# Redesigning an antibody Fv against a thioredoxin-like fold protein from Caldivirga

The target was a thioredoxin-like fold domain-containing protein from Caldivirga.

Target sequence: MEVIVITASWDVHLGFIKYHCRRLLRKGIPCEVTMINNNDAKELLIKYGVKNGIIRIPTVLVLSKNGVNVIDVYQLRSL

Starting antibody Fv, heavy (H:) and light (L:) chains, each numbered straight through from its first residue: VH: EVKLLESGPGLVAPSESLSITCTISGFSLTGNAVSWIRQPPGKGLEWLGVIADDGNTKFNSLFKSRLSITRDNSKSQVFLEMDSLQTDDTAMYYCAKNSDDADMAYWGQGTSVTVSS VL: EIVMTQSPKFMSTSIGDRVNITCKATQNIQPMLTWYQQKPGQSPQALIFLAIERLTGVPARFTGSGSGTDFTLTINNVKSEDLADYFCLQTRSYPLTFGSGTKLEIK

A model of the two together, with the target as the first chain:
Amino acid sequence: MEVIVITASWDVHLGFIKYHCRRLLRKGIPCEVTMINNNDAKELLIKYGVKNGIIRIPTVLVLSKNGVNVIDVYQLRSL
Amino acid sequence: EVKLLESGPGLVAPSESLSITCTISGFSLTGNAVSWIRQPPGKGLEWLGVIADDGNTKFNSLFKSRLSITRDNSKSQVFLEMDSLQTDDTAMYYCAKNSDDADMAYWGQGTSVTVSS
Amino acid sequence: EIVMTQSPKFMSTSIGDRVNITCKATQNIQPMLTWYQQKPGQSPQALIFLAIERLTGVPARFTGSGSGTDFTLTINNVKSEDLADYFCLQTRSYPLTFGSGTKLEIK
């Protein structure tokens, strides 16, 4: 399982995201925080970050053998 | 030791502008967001806005038309500008930064601003 | 805007007592709440982040609890150095908003 969080420098959730990403890393779960101005992040946003025609910031992706799941940012705490 | 220090004019006449400088030491301003907060005498704290490392800002909508926040990472400084001051803008003004864990974990000592004719 | 209602405004207590300070939000902010202590003549210091997590160096007698809209800071076994103002901050959405504060006095 691997987690990718795509966010922006102005995101009010940034502290929460960083806290839980560090927690996941301590558990041996890869967790990366990347910004929307990163080219790889833009590609992921186009593919997974659109819901009802709207790009969601933050977008949280859980990558596993079963594919890519998009989760709500507050579900990071449950992983 | 992490330190933030506000420096402002002390006294401002009504309708004039306010400029406050936050000088940071003991850590790199690069990679860090800085918030501005004020506390009017005998009243609660009011969040004014934040500037991110890349210069992007968010402002409290009550002040948005009058506020500007800028930064100079090379000088370790963040700047607050506020236009059209009135007497109810009299307050203690603070800058603050996040830690890895908590929002606004480190605060400056504050600078007092009085708006009076 | 999320309004934070903090109570009590003022509390007088004795050394060794247990103190509860509450913040109530007008909407769900969990877990995005920070508790601060401001001793007389000093800058604010964070005590509890993400509603329940103590910052490093904060004594275990400080405990954060609550969920949803209702949050409590508990100070067990109050000591003389706990004389301070206490306030909460929500960081769920902009604008960031503070509780009105609680002044704690020691008898």

Every structure here, and every verdict on a substitution, was computed by a structure prediction model; nothing was measured at the bench.

## H:Lys58→Trp / L:Thr91→Leu

We started with two substitutions. H:Lys58, in CDR-H2, lay against the target's Trp10. L:Thr91, in CDR-L3, only grazed the target's Val12.

Mutant H:Lys58→Trp / L:Thr91→Leu; the predicted target binding was greatly diminished. The starting design stayed the incumbent.

The model no longer placed this binder reliably, so there were no new contacts to read. The pair removed a positive charge and a hydroxyl group, but the contacts don't tell us which loss mattered, if either did.

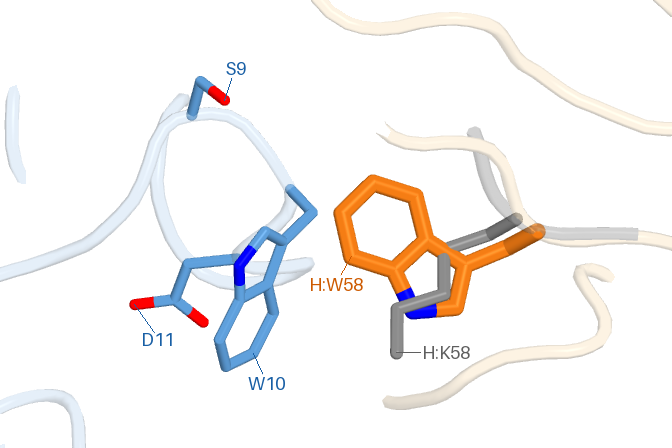
Close-up of H:Lys58→Trp laid onto the earlier design's pose, old side chain gray, new one orange, and the target's Ser9, Trp10 and Asp11 blue. Throughout, dashed lines are the polar contacts of just the one model drawn; a bond that most other predictions lack is treated as absent in the text.

## H:Asp101→Glu / L:Met32→Lys / L:Ser93→Asn

Next came three at once. H:Asp101, in CDR-H3, formed a salt bridge with the target's Arg22. L:Met32, in CDR-L1, packed against Phe16 and Tyr74 of the target. L:Ser93, in CDR-L3, just brushed Val12.

Once the triple variant was adopted, the binder was predicted to bind the target far more loosely. The incumbent was unchanged.

Again, the predicted pose was too uncertain to assign contacts. Asp to Glu keeps the negative charge, so my suspicion fell on L:Lys32, which would put a charge where a greasy side chain had met two aromatic rings. That's an inference; the three were never separated here.

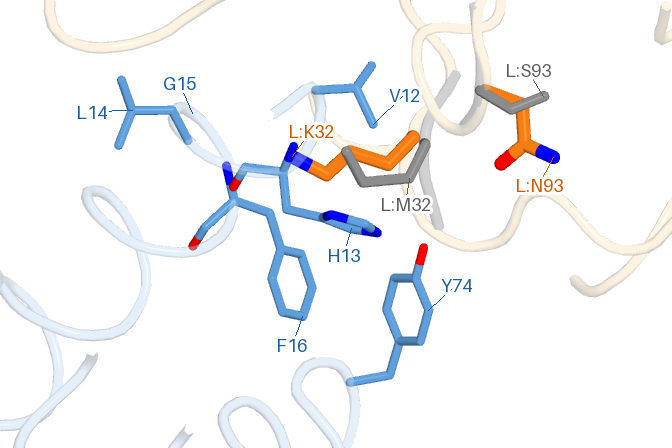
Close-up of L:Met32→Lys and L:Ser93→Asn laid onto the earlier design's pose, with the target's Val12, His13, Leu14, Gly15, Phe16 and Tyr74.

## L:Arg92→Val / L:Ser93→Phe / L:Tyr94→Leu

This design rewrote three neighbors in CDR-L3. L:Arg92 hydrogen-bonded to the target's Tyr74 and packed on it. L:Ser93 had its marginal touch on Val12. L:Tyr94 hydrogen-bonded to the backbone of Trp10 and packed on Val12.

Here's my read on L:Arg92→Val / L:Ser93→Phe / L:Tyr94→Leu: probably a large loss in affinity, going by the prediction. The incumbent held its place.

No trustworthy interface came back. A likely reason is that Val and Leu side chains can't hydrogen-bond, so neither could replace what Arg and Tyr had been doing.

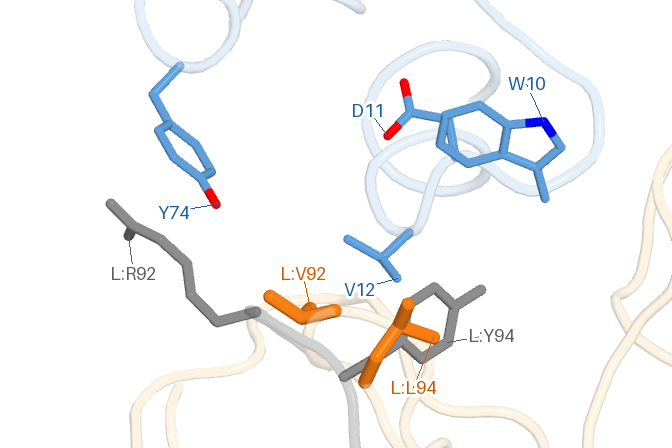
Close-up of L:Arg92→Val and L:Tyr94→Leu, with the target's Trp10, Asp11, Val12 and Tyr74.

## H:Ala33→Asn

Now a single substitution, in CDR-H1. H:Ala33 had no steady contact with the target.

H:Ala33→Asn / the target: favorable, by prediction, and plainly so. This design became the new incumbent.

The Asn side chain formed a hydrogen bond to the backbone of the target's Ser9. Ala has no polar group to offer there, and that probably explains the gain.

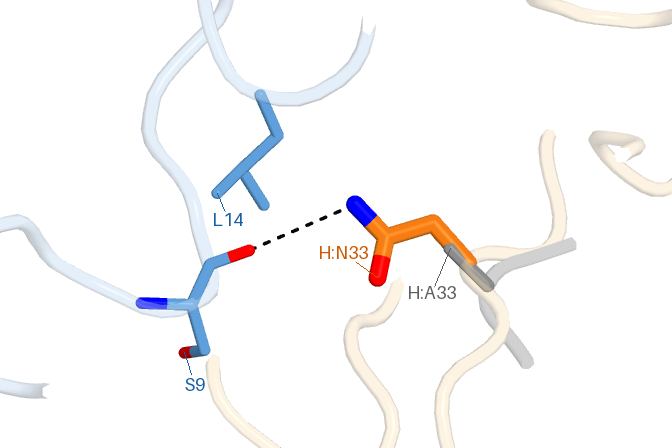
Close-up of H:Ala33→Asn, with the target's Ser9 and Leu14.

## H:Asp53→Phe / L:Gln30→Tyr

With H:Asn33 in place, we changed one residue on each chain. H:Asp53, in CDR-H2, made no steady contact. L:Gln30, in CDR-L1, sat at the margin of the target's Tyr74 and Arg77.

When H:Asp53→Phe / L:Gln30→Tyr was modeled, the complex with the target was stabilized, a plain predicted improvement. Both substitutions were carried forward.

H:Phe53 now packed on Ser9 and Met35 of the target, and L:Tyr30 packed on Arg77. Larger aromatic side chains probably covered more of the surface, though this design can't say how the credit divides.

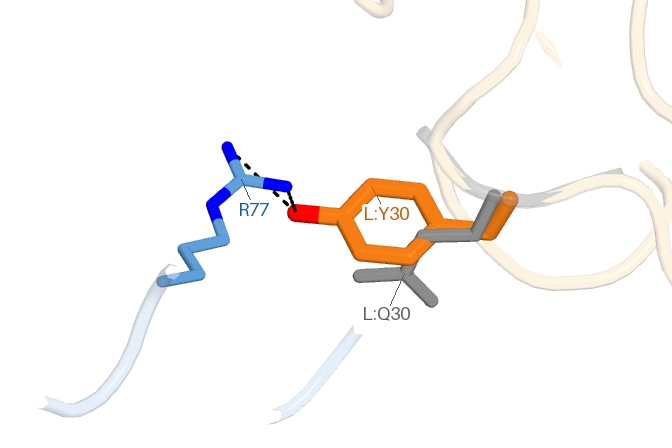
Close-up of L:Gln30→Tyr, with the target's Arg77.

## L:Tyr30→Arg

We then returned to position 30 alone. The incumbent's L:Tyr30 was the residue packing on Arg77.

Mutant L:Tyr30→Arg; the predicted target binding was diminished. The incumbent kept its Tyr.

L:Arg30 packed on Tyr74 instead, while the neighboring L:Arg92 lost its own packing on that residue. One positive charge beside another, the target's Arg77, is a plausible reason for the setback.

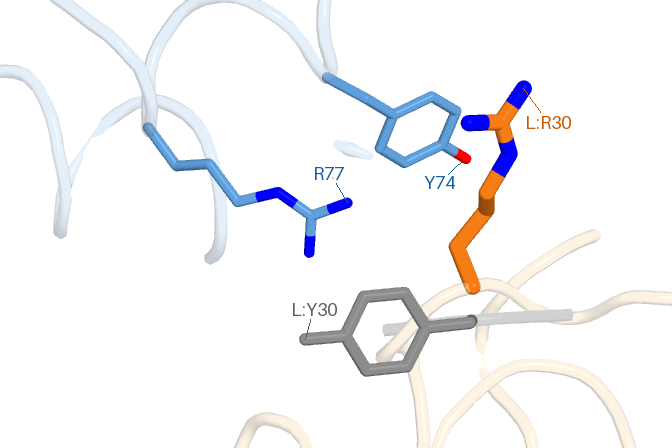
Close-up of L:Tyr30→Arg, with the target's Tyr74 and Arg77.

## L:Thr91→Asp

Position 91 came back, this time by itself. L:Thr91 still had only its faint contact with Val12.

Once the L:Thr91→Asp variant was adopted, the binder was predicted to bind the target much more loosely. L:Thr91 stayed in the incumbent.

The model lost its confident placement, a striking result for a residue that touched so little. Asp, like the Leu tried earlier, lacks the Thr hydroxyl; that may matter, but the target contacts don't explain the size of the drop.

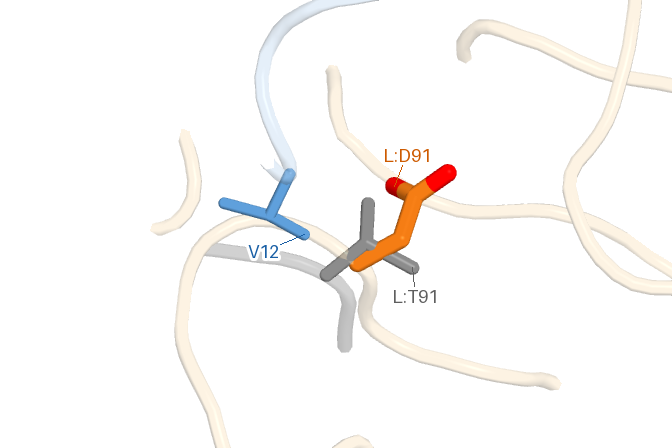
Close-up of L:Thr91→Asp, with the target's Val12.

## H:Asp101→Glu / H:Ala102→Ile / L:Tyr30→Asn

This design brought back H:Asp101→Glu in new company. H:Asp101 still bridged to Arg22, H:Ala102 beside it had no steady contact, and L:Tyr30 packed on Arg77.

Here's my read on H:Asp101→Glu / H:Ala102→Ile / L:Tyr30→Asn: probably a gain in affinity, a plain one in the prediction. All three entered the incumbent.

H:Glu101 kept the salt bridge to Arg22 and also packed on Tyr19. Its neighbor H:Asp100, which at the start had offered Arg22 only a backbone hydrogen bond, now formed salt bridges with both Lys18 and Arg22. H:Ile102 still touched nothing steadily, L:Asn30 fell back to marginal contact, and L:Met32 lost some packing on His13. Acids facing bases probably helped, but the three substitutions weren't isolated.

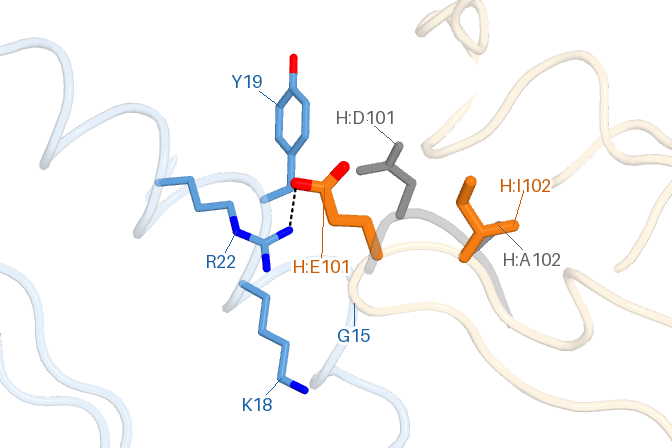
Close-up of H:Asp101→Glu and H:Ala102→Ile, with the target's Gly15, Lys18, Tyr19 and Arg22.

## H:Asp100→Leu / L:Thr91→Leu / L:Leu96→Tyr

Next we changed H:Asp100, with its two salt bridges and its packing on Lys18, along with two CDR-L3 residues, L:Thr91 and L:Leu96, that barely met Val12.

H:Asp100→Leu / L:Thr91→Leu / L:Leu96→Tyr / the target: strongly unfavorable, by prediction. The incumbent stood.

H:Leu100 still packed on Lys18, but both salt bridges were gone. L:Tyr96 gained packing on Val12, and L:Leu91 stayed marginal. Losing the negative charge at position 100 is the likeliest cost visible in the contacts.

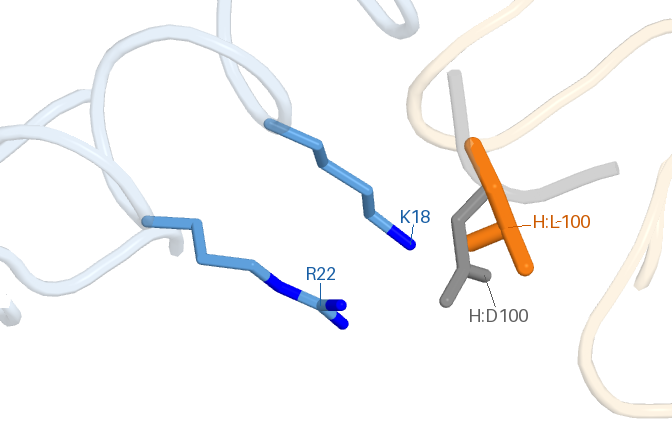
Close-up of H:Asp100→Leu, with the target's Lys18 and Arg22.

## H:Ala52→Asn / L:Arg92→Ile

H:Ala52, in CDR-H2, packed on the target's Ser9. L:Arg92 held Tyr74 by a hydrogen bond and by packing.

When H:Ala52→Asn / L:Arg92→Ile was modeled, the complex with the target was strongly destabilized, according to the prediction. Neither substitution was kept.

H:Asn52 still packed on Ser9, but H:Asn33 lost its hydrogen bond to that residue's backbone. L:Ile92 barely reached Tyr74, and L:Tyr94 lost its packing on Trp10. Ile can't hydrogen-bond through its side chain, which probably accounts for part of the loss.

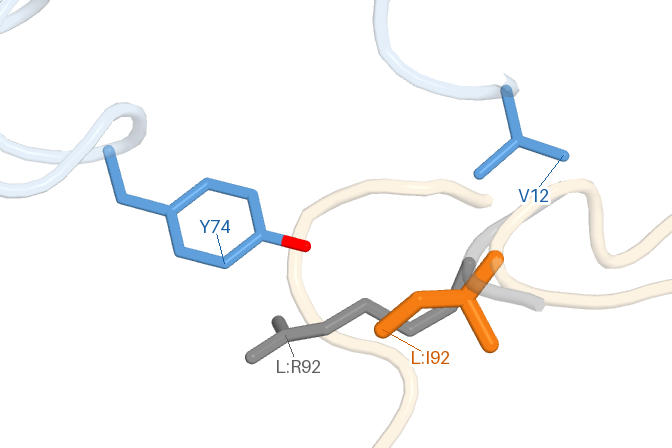
Close-up of L:Arg92→Ile, with the target's Val12 and Tyr74.

## L:Phe49→Ile

L:Phe49 is a framework residue, just ahead of CDR-L2, and it packed on the target's Tyr19.

Mutant L:Phe49→Ile; the predicted target binding was diminished. Phe remained in the incumbent.

L:Ile49 still packed on Tyr19, and L:Met32 even regained contact with His13. The contact list therefore doesn't explain the loss; perhaps the flat aromatic ring simply suited Tyr19 better.

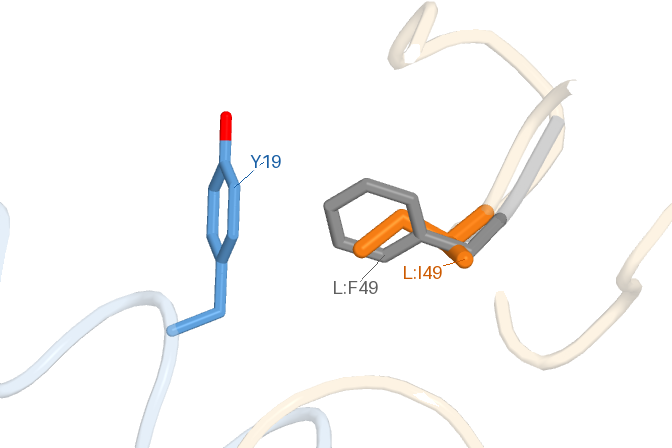
Close-up of L:Phe49→Ile, with the target's Tyr19.

## H:Asp100→Val / L:Ser93→Arg

We tested H:Asp100 again, the residue bridging to Lys18 and Arg22, together with L:Ser93 at the edge of Val12.

Once the H:Asp100→Val / L:Ser93→Arg variant was adopted, the binder was predicted to bind the target more loosely. The incumbent stayed put.

H:Val100 packed on Lys18 without either salt bridge, and L:Arg93 was as marginal as Ser had been. As with Leu at position 100, the missing negative charge is the probable reason.

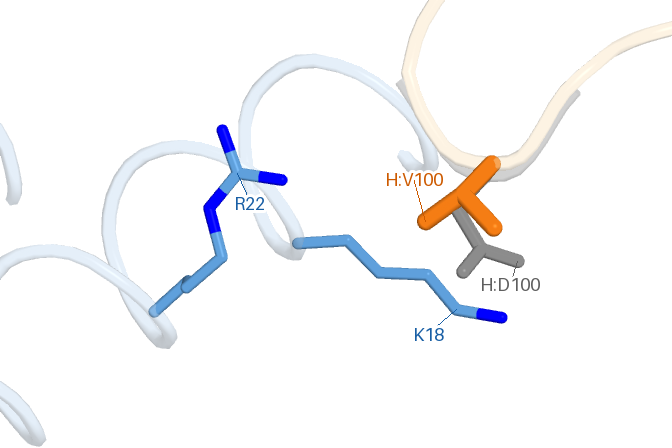
Close-up of H:Asp100→Val, with the target's Lys18 and Arg22.

## L:Pro31→Arg

L:Pro31, in CDR-L1, packed against three target residues: Phe16, Tyr74 and Arg77.

Here's my read on L:Pro31→Arg: probably a large loss in affinity, as predicted. L:Pro31 was retained.

L:Arg31 packed only on Tyr74. The disturbance spread: H:Asp100 lost its bridge to Lys18, H:Glu101 lost Arg22, and L:Phe49 lost Tyr19. New contacts, including a hydrogen bond from L:Asn30 to the target's Asp72, didn't compensate. Adding positive charge near Arg77 was probably unhelpful.

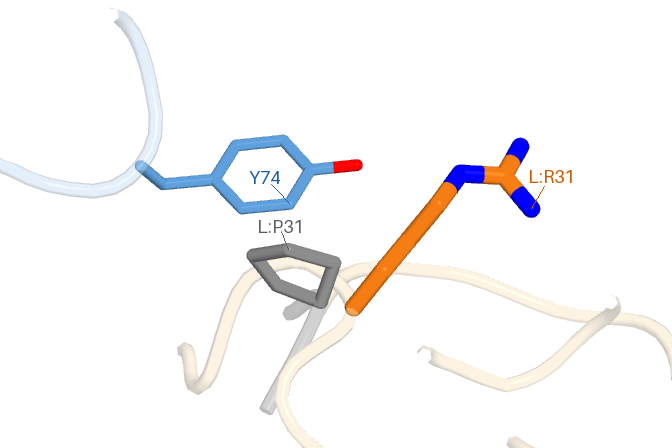
Close-up of L:Pro31→Arg, the old binder laid onto the new pose, with the target's Tyr74.

## H:Lys58→Ile / L:Leu50→Ile / L:Tyr94→Lys

Three contact residues changed here. H:Lys58 packed on Trp10. L:Leu50, in CDR-L2, packed on Phe16 and Tyr19. L:Tyr94 hydrogen-bonded to Trp10's backbone and packed on Trp10 and Val12.

H:Lys58→Ile / L:Leu50→Ile / L:Tyr94→Lys / the target: strongly unfavorable, again by prediction. The incumbent survived intact.

No dependable pose emerged. Lys at position 94 gives up the aromatic ring, as Leu did before it, and that may have contributed; the other two can't be cleared.

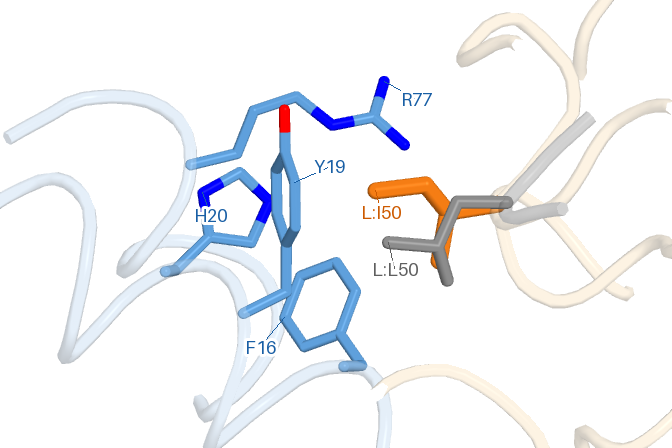
Close-up of L:Leu50→Ile, with the target's Phe16, Tyr19, His20 and Arg77.

## H:Asn56→Pro / L:Ser93→His

H:Asn56, in CDR-H2, packed on Trp10 in the incumbent; its original hydrogen bond to Ser9 was no longer present. L:Ser93 still only brushed Val12.

When H:Asn56→Pro / L:Ser93→His was modeled, the complex with the target was essentially unaffected in the prediction. With no clear gain, the incumbent was kept.

H:Pro56 also packed on Trp10, which may be why so little changed. L:His93 made no steady contact, and L:Tyr94 lost its packing on Trp10.

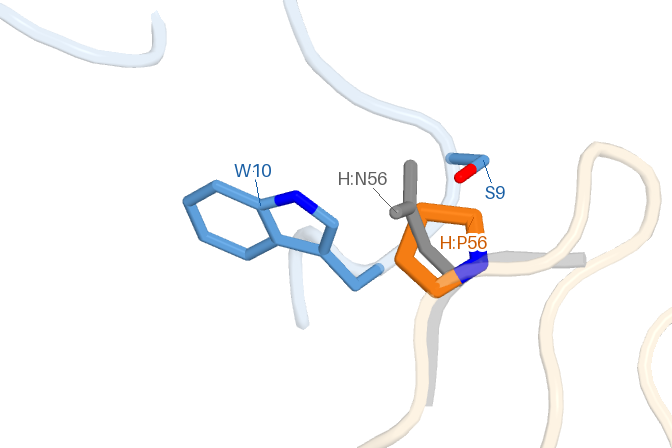
Close-up of H:Asn56→Pro, with the target's Ser9 and Trp10.

## The final design

The best design was therefore the one that emerged from H:Asp101→Glu / H:Ala102→Ile / L:Tyr30→Asn, with H:Asn33 and H:Phe53 already in place. It was predicted to be far better than the start.

Final sequence: VH: EVKLLESGPGLVAPSESLSITCTISGFSLTGNNVSWIRQPPGKGLEWLGVIAFDGNTKFNSLFKSRLSITRDNSKSQVFLEMDSLQTDDTAMYYCAKNSDEIDMAYWGQGTSVTVSS VL: EIVMTQSPKFMSTSIGDRVNITCKATQNINPMLTWYQQKPGQSPQALIFLAIERLTGVPARFTGSGSGTDFTLTINNVKSEDLADYFCLQTRSYPLTFGSGTKLEIK

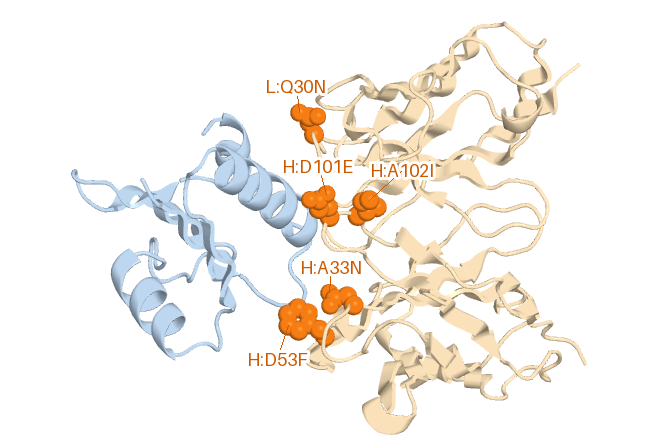
The whole final complex, target pale blue and binder pale orange, with side chains that differ from the start shown as orange spheres.

## What this target wants from a binder

The predictions favored acids in CDR-H3 facing the target's Lys18 and Arg22. Keep Asp at H:100: Leu and Val both lost its salt bridges and fared worse, though each had company. At H:101, Glu worked in the final design, while its earlier failure came alongside other changes.

Around Ser9, they favored a small polar side chain at H:33, the clearest single gain. Phe at H:53 reached Ser9 and Met35, but its share of the credit is unproven. Near Trp10, keep H:Lys58 as a precaution; H:56 looked more forgiving.

On the light chain, keep Pro at L:31 and Phe at L:49, both supported by single substitutions. Arg at L:92 and Tyr at L:94 are the safer choices for Tyr74 and Trp10, since every replacement tried sat in a losing design. L:Met32 and L:Leu50 deserve similar caution on thinner evidence. Keep Thr at L:91, even though its contact was slight.

Above all, avoid adding positive charge at L:30 or L:31, close to the target's Arg77, and don't trade away a charged or hydrogen-bonding side chain merely because a greasy one can still touch the same spot.